Client: The target is the intracisternal A-particle Pol-related polyprotein from Nosema granulosis: MGPISINEFTTNKSKGKVMILVIIDVFSKWTQIGPLKNVKSKEVIRKLDKEWIKKWGRPRALLSDQGKQFISEELTSYLTNNDIKHIISSTYNPTGNSVVERANQVIENALKCLKNSNFETAIQDINFSLKSSYHQTLGTTPYEVLLSYA

The starting minibinder is: HELSAEERREAKLVAALLIGAAMLLIMIERGASDEQFERFLKIYLDYVKENIKNEEDREIIRDQVKEIREIFDEYLREQEEENQ

Structure prediction before any mutation:
């Protein structure tokens, strides 16, 4: 199972911050995004432990920013106990994996292109477009495209 | 849950951008070769040509592809250094 990313996202119309879990899974046949109920560490842990891992398996890494919910002892202990690498994007992480941090920034920049304030509808629309893209042009999951020869 | 034309265009753009970013991360995590990356880019750009008609949206995607290429090139350099 590949890395997953959790990104805080603010739309032009929502006026608040929402969390979006970006799913990048080589074995589930598509890329998906999904909302979290709130911005607390327990909700992040609950989403991973009770929903994500059961449905798609243990991720190898979690990419996040330095939000309080992501740097808590609660989350850090959970990730360590489950062998999930925590990659925190920061200007103060001199030994971090800069390539993966830059890749997570690309995800954040993609989400900023979402200007429609109806957040729940936007999530559904994006997931529908992801699914349609796999059927129409890629024909398969990103994994199969990556490994079409190898 | 009907989508307006603008909402549909926006969702297609974001989905296209997320596909590009997702493939970059998968390629890095799996240790993809330059050949595999170039194969992805060819397929991805054909997808963009067929599915993204708005020229402003295409420019946004081209900018992202340039950044993705740069990130992957850095990844390849790091792998060469680690093999010493």
């Amino acid at each position: 199972m590949g890395p997953i990313s959790i990104n805080e996202f603010t739309t032009n119309k929502s006026k608040g911050k929402v969390m979006i879990l970006v799913i990048i899974d080589v074995f589930s046949k598509w890329t998906q995004i999904g909302p979290l109920k709130n911005v607390k560490s327990k909700e992040v842990i609950r989403k991973l432990d009770k929903e994500w891992i059961k449905k798609w398996g243990r991720p190898r890494a979690l990419l996040s920013d330095q939000g309080k919910q992501f740097i808590s002892e609660e989350l850090t202990s959970y990730l360590t106990n489950n062998d999930i690498k925590h990659i925190i994007s920061s200007t103060y992480n001199p030994t971090g994996n800069s390539v993966v941090e830059r890749a997570n920034q690309v995800i954040e920049n993609a989400l900023k292109c979402l200007k429609n304030s109806n957040f729940e509808t936007a999530i559904q629309d994006i997931n529908f477009s992801l699914k349609s893209s796999y059927h129409q042009t890629l024909g398969t999951t990103p994994y199969e495209v990556l490994l079409s020869y190898a | 849950h009907e989508l307006s034309a603008e909402e549909r265009r926006e969702a297609k753009l974001v989905a296209a951008l997320l596909i590009g970013a997702a493939m970059l991360l998968i390629m890095i995590e799996r240790g993809a070769s330059d050949e595999q990356f170039e194969r992805f880019l060819k397929i991805y750009l054909d997808y963009v040509k067929e599915n993204i008609k708005n020229e402003e949206d295409r420019e946004i995607i081209r900018d992202q592809v340039k950044e993705i290429r740069e990130i992957f090139d850095e990844y390849l350099r790091e792998q060469e250094e680690e093999n010493q």

Consultant: The structures and binding effects here are all computed estimates, untested by experiment.

Client: Binder Leu3, in a loop, touches target Thr121 and Asp125, while Ile28 in helix 1 touches target Val99. Give me a call on Leu3 to Lys with Ile28 to Phe: keep, cut, or indifferent?

Consultant: Cut; predicted binding worsens sharply. No reliable bound arrangement emerges, so I can't tell whether the added charge or the larger ring is responsible.

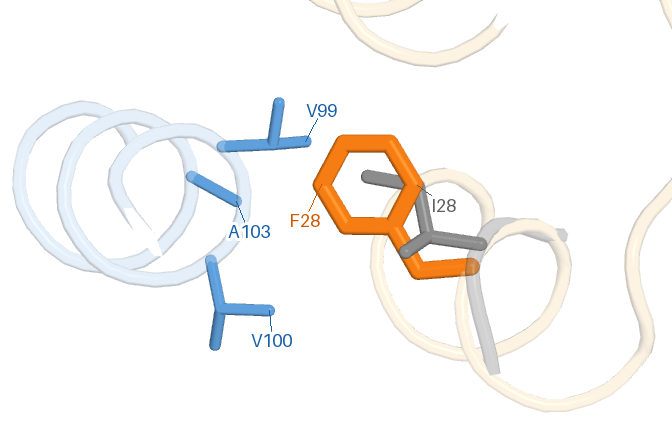
Ile28 to Phe, overlaid on the earlier pose near target Val99, Val100 and Ala103, with the old side chain gray, the new one orange and target residues blue. Each close-up shows one of several predicted models, with close polar atoms joined by dashes; the discussion ignores those that don't recur across predictions.

Client: Binder Leu18 in helix 1 rests against target Ala110 and Leu111, and Ile71 in helix 3 against target Val99 and Arg102. What would you expect from Leu18 to Trp with Ile71 to Tyr?

Consultant: Expect much weaker binding. The placement becomes uncertain. Both changes put large rings where aliphatic side chains fitted, so either could cause crowding.

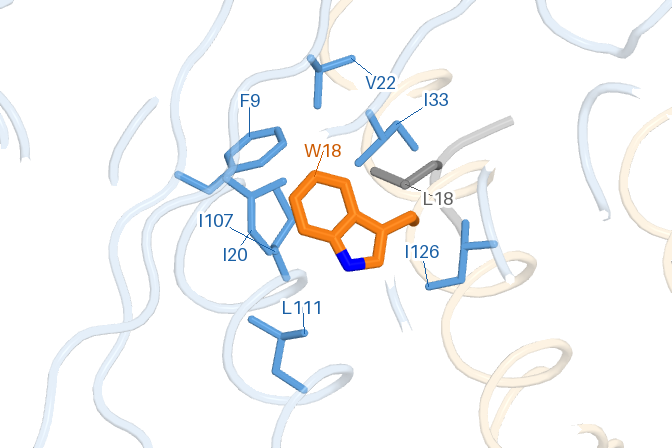
Leu18 to Trp, near target Ile33, Ile107, Leu111 and Ile126.

Client: Binder Glu10 touches target Leu114 and hydrogen-bonds to the Lys115 backbone. Binder Glu74 touches target Val99 and forms a salt bridge with Arg102. Does Glu10 to Phe with Glu74 to Met lose affinity?

Consultant: Yes, predicted affinity is lost, and the binding mode is unclear. Neither hydrophobic replacement can reproduce the glutamates' polar interactions, which may explain it.

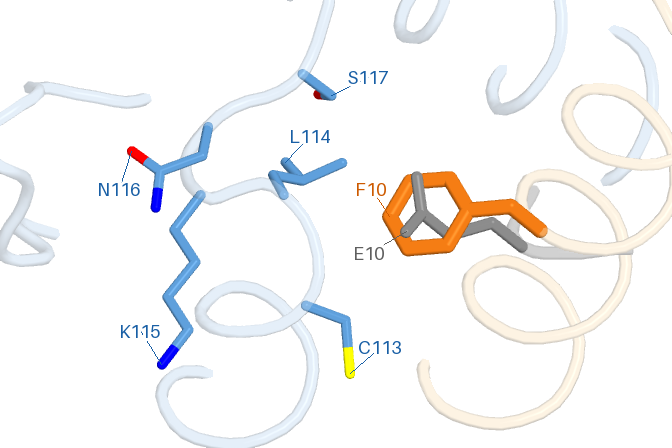
Glu10 to Phe, near target Leu114, Lys115 and Asn116.

Client: Binder Leu17 lies against target Ala110 and Cys113, and Ile43 in helix 2 against target Val145. Does Leu17 to Tyr with Ile43 to Leu improve or worsen binding?

Consultant: It worsens predicted binding greatly, leaving no dependable pose. Tyrosine may be too bulky against the target's helix, though this pair doesn't isolate it.

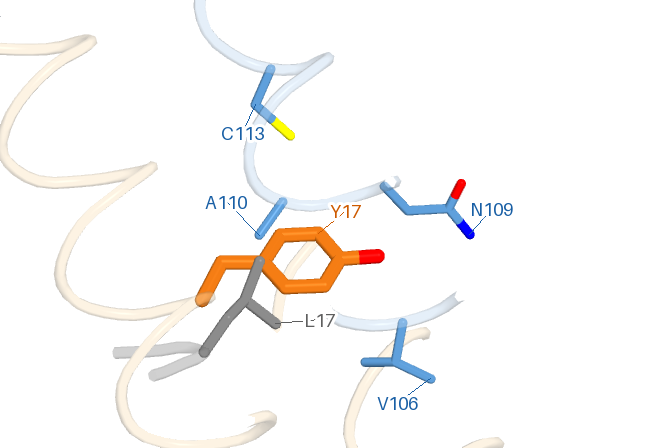
Leu17 to Tyr, near target Val106, Ala110 and Cys113.

Client: Back to binder Glu10, which contacts target Leu114 and the Lys115 backbone. Keep, cut, or indifferent on Glu10 to Trp alone?

Consultant: Cut; modelled binding worsens. The tryptophan rests on target Cys113 and Lys115, but the hydrogen bond is gone. An aromatic ring seems a poor trade beside this loop.

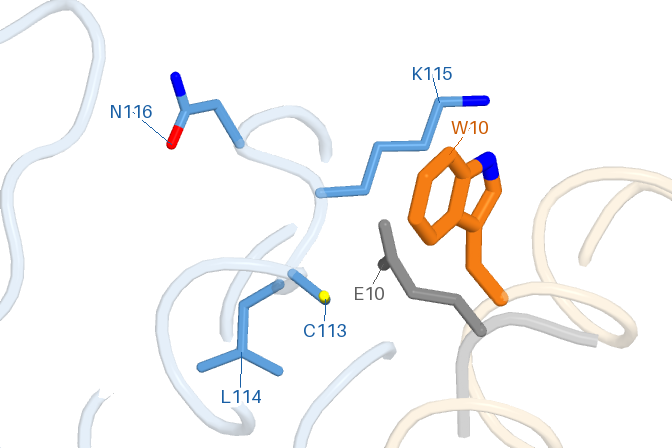
Glu10 to Trp, near target Cys113, Leu114 and Lys115.

Client: Binder Ala15 in helix 1 sits against target Ser129 and Leu130. What would you expect from Ala15 to Leu?

Consultant: Expect far weaker binding. This change alone leaves the binder without a convincing placement. The helices probably approach too closely to accommodate leucine.

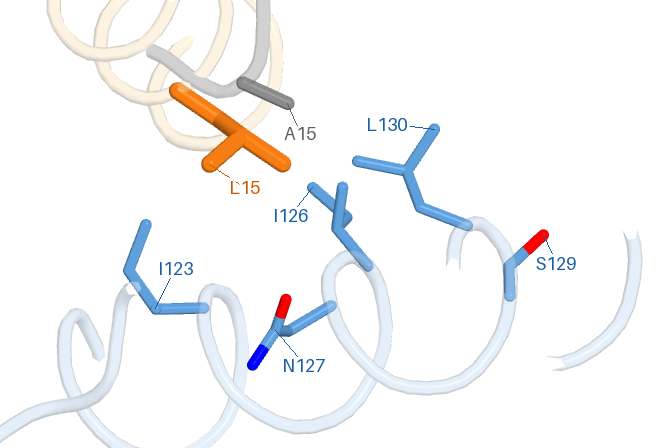
Ala15 to Leu, near target Ile126, Ser129 and Leu130.

Client: Binder Val14 nestles among target Cys113, Leu114 and Ile126, and Glu74 meets target Val99 and Arg102. Does Val14 to Tyr with Glu74 to Asp lose affinity?

Consultant: Yes, the predicted loss is large, with no trustworthy pose. Tyrosine could overfill the hydrophobic site, or the shorter aspartate could struggle to reach Arg102.

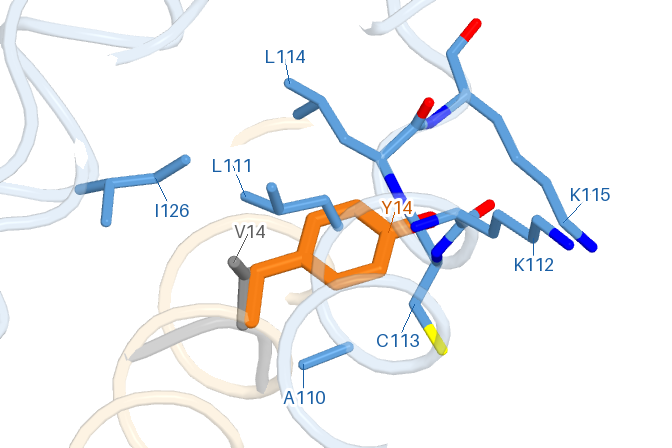
Val14 to Tyr, overlaid on the earlier pose near target Cys113, Leu114 and Ile126.

Client: In helix 1, binder Ala11 touches target Asp125 and Ile126, while Glu29 has no consistent target contact. Does Ala11 to Asn with Glu29 to Tyr improve or worsen binding?

Consultant: It improves predicted binding, and both changes carry forward into the best design so far. Asn11 keeps alanine's contacts, reaches target Ala122 and hydrogen-bonds to Asp125. Tyr29 settles against target Leu63. The amide suits an acidic neighbor and the ring a hydrophobic one, so either or both may help.

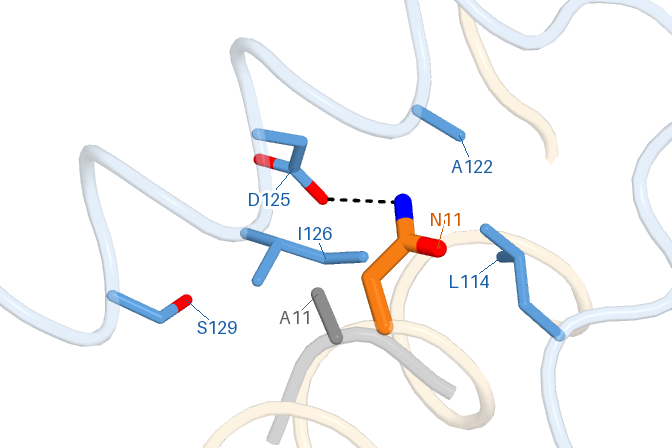
Ala11 to Asn, near target Ala122, Asp125 and Ile126.

Client: In that design, binder Ile26 touches target Ile24, Val26 and Lys29. What's your call on Ile26 to Ser?

Consultant: Keep; predicted binding improves, making this the best design so far. The serine hydrogen-bonds to target Lys29 and the backbone of target Val26, suggesting that this spot suits a small polar group. Binder Glu10 also loses its contacts with target Leu114 and Lys115, so those appear dispensable here.

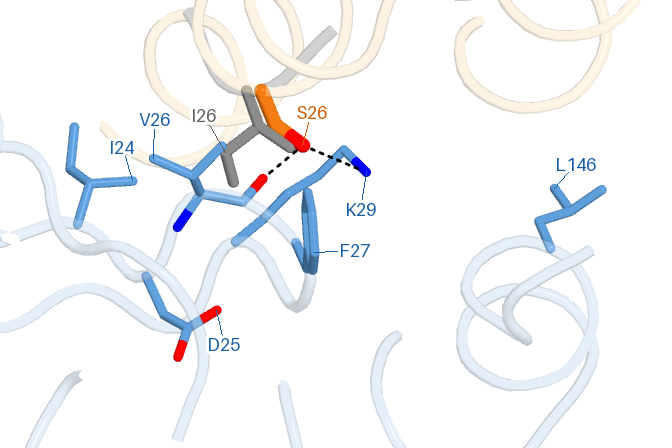
Ile26 to Ser, near target Ile24, Val26 and Lys29.

Client: Binder Ile43 now has no persistent target contact. What would you expect from Ile43 to Leu alone?

Consultant: Expect roughly unchanged binding, so Ile43 stays. Leucine makes no lasting contact either. That points toward Leu17 to Tyr as the trouble in the earlier pair, although the surrounding design has since changed.

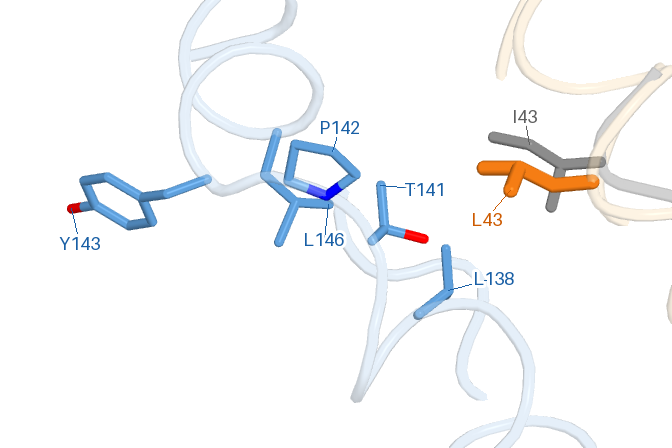
Ile43 to Leu, near target Leu138, Thr141 and Pro142.

Client: Binder Asn11 hydrogen-bonds to target Asn116 and Asp125 and touches Ala122 and Ile126. Does Asn11 to Trp lose affinity?

Consultant: Yes, predicted affinity falls steeply. Tryptophan reaches target Thr121 and hydrogen-bonds to Ser117, but gives up asparagine's bonds to Asn116 and Asp125. The site seems to prefer a compact side chain, despite the ring's wider reach.

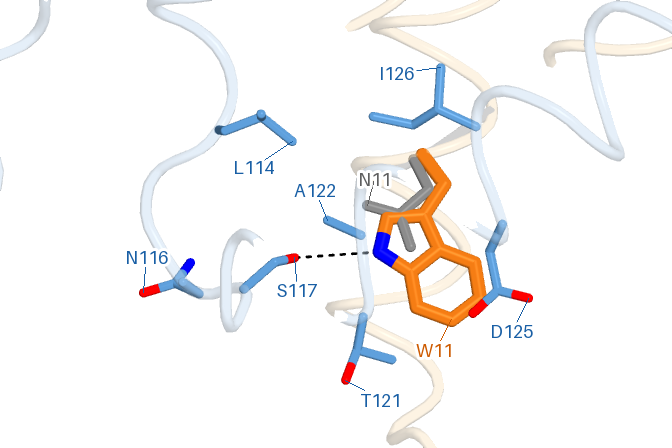
Asn11 to Trp, near target Asn116, Ser117, Thr121 and Asp125.

Client: Binder Ala22 touches target Ile24. Binder Arg30 rests on target Phe27, close to the positive charge of target Lys29. Does Ala22 to Ser with Arg30 to Glu improve or worsen binding?

Consultant: It improves modelled binding, and both changes join the best design so far. Ser22 stays against target Ile24 and adds a hydrogen bond to Thr31. Glu30 touches target Phe27 and Leu147 and forms a salt bridge with Lys29. Replacing repulsion with attraction plausibly helps, but I can't separate that from the serine's contribution. Binder Ser26, meanwhile, loses its bond to the target backbone.

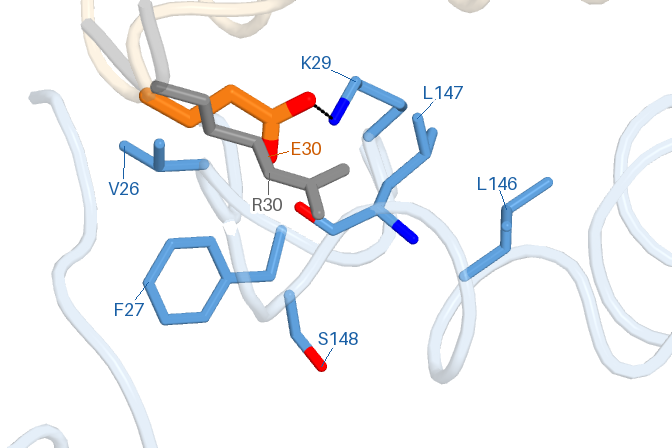
Arg30 to Glu, near target Phe27, Lys29 and Leu147.

Client: Binder Ala21 in helix 1 faces target Val106 and Ile107. Keep, cut, or indifferent on Ala21 to Leu?

Consultant: Cut; predicted binding is far worse than for the best design so far. Leucine additionally reaches target Ile24 and Ala103, but binder Leu17 loses target Cys113, and binder Leu18 loses target Ile33 and Ala110. The extra bulk probably props the helix away from its seat.

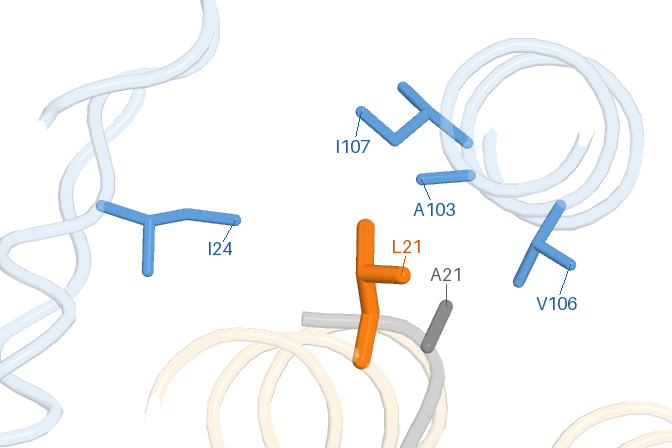
Ala21 to Leu, near target Ile24, Ala103, Val106 and Ile107.

Client: Binder Ala15 touches target Ser129 and Leu130, and binder Ile19 also touches Leu130. What would you expect from Ala15 to Ile with Ile19 to Leu?

Consultant: Expect weaker binding. Ile15 trades target Leu130 for Ile126, while Leu19 adds target Leu138. Binder Asn11 slips off target Asp125, and binder Asn51 loses its hydrogen bond to target Gln136. Crowding at position 15 would fit the earlier leucine result, though Leu19 may contribute.

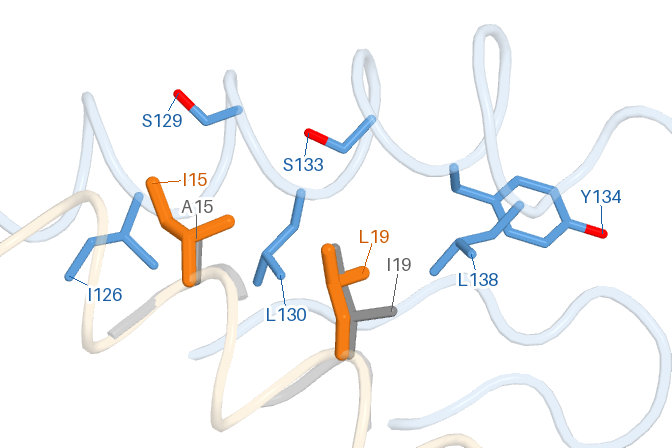
Ala15 to Ile and Ile19 to Leu, near target Ile126, Ser129, Leu130 and Leu138.

Client: Binder Glu80 in helix 3 makes no regular contact with the target. Does Glu80 to Ala lose affinity?

Consultant: No, predicted affinity is about the same, and Glu80 stays. Alanine doesn't engage the target either, presumably because this position lies away from the interface.

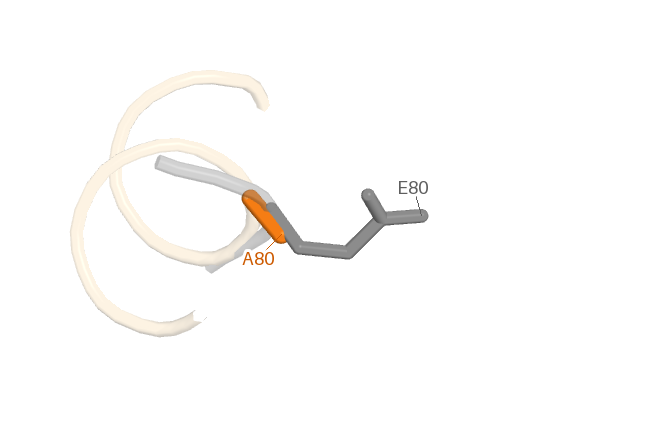
Glu80 to Ala, with no target residue close enough to draw.

Client: Take binder Ala15 again, against target Ser129 and Leu130. Does Ala15 to Arg improve or worsen binding?

Consultant: It worsens predicted binding. Arginine hydrogen-bonds to target Ser129 and Ser133, but binder Leu3 loses target Thr121, and binder Asn11 no longer rests against target Ala122 and Asp125. Every larger residue tried here fares worse, polar or hydrophobic, which suggests limited room.

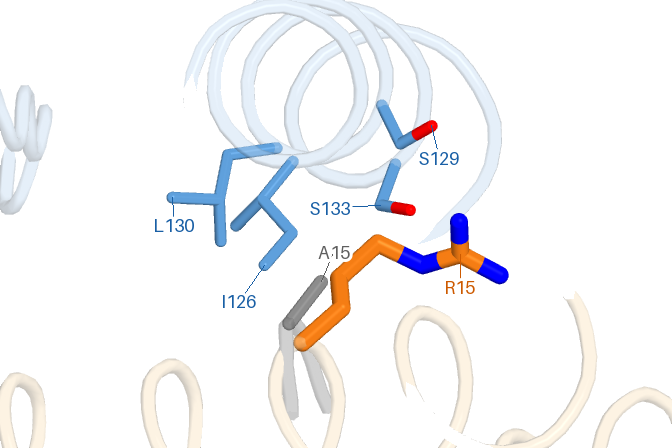
Ala15 to Arg, near target Ser129, Leu130 and Ser133.

Client: Which design comes out best overall?

Consultant: The one combining Ala11 to Asn, Ala22 to Ser, Ile26 to Ser, Glu29 to Tyr and Arg30 to Glu. It is predicted to bind far better than the start, with a confidently modelled interface.

Its sequence is: HELSAEERRENKLVAALLIGASMLLSMIYEGASDEQFERFLKIYLDYVKENIKNEEDREIIRDQVKEIREIFDEYLREQEEENQ

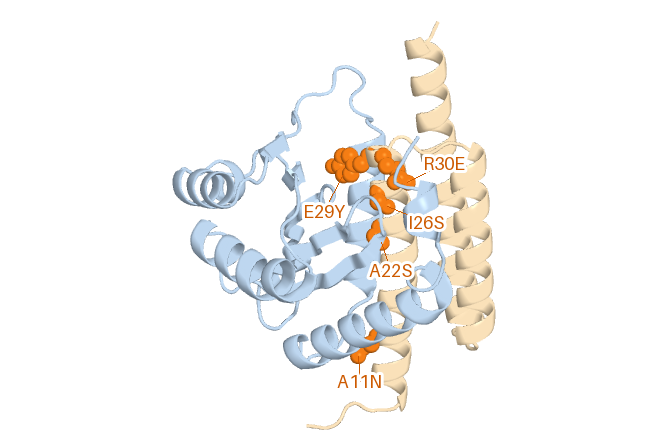
The whole final complex, with the target pale blue, the binder pale orange and the side chains that differ from the start as orange spheres.

Client: What does this target want from a binder?

Consultant: The predictions favor a closely seated helix 1. Its Val14, Leu17 and Leu18 supply medium-sized hydrophobic side chains around target Ala110, Leu111, Cys113 and Leu114, while binder positions 15 and 21 do best as alanine.

Around that core, they favor matched polar groups on the binder: Asn11 by target Asp125, Ser22 by target Thr31, and Ser26 and Glu30 by target Lys29. Binder Tyr29 covers a hydrophobic patch including target Leu63. Of these, only Ser26 was introduced alone. The other helices add support, with binder Tyr47 hydrogen-bonding to target Ser133 and binder Glu74 pairing with target Arg102.

The predictions argue against enlarging binder positions 15 and 21, placing tryptophan at 10 or 11 and, less certainly, putting rings at 14, 17 or 18 or a positive charge beside target Lys29. Extra contact appears to help only when the rest of the helix stays seated.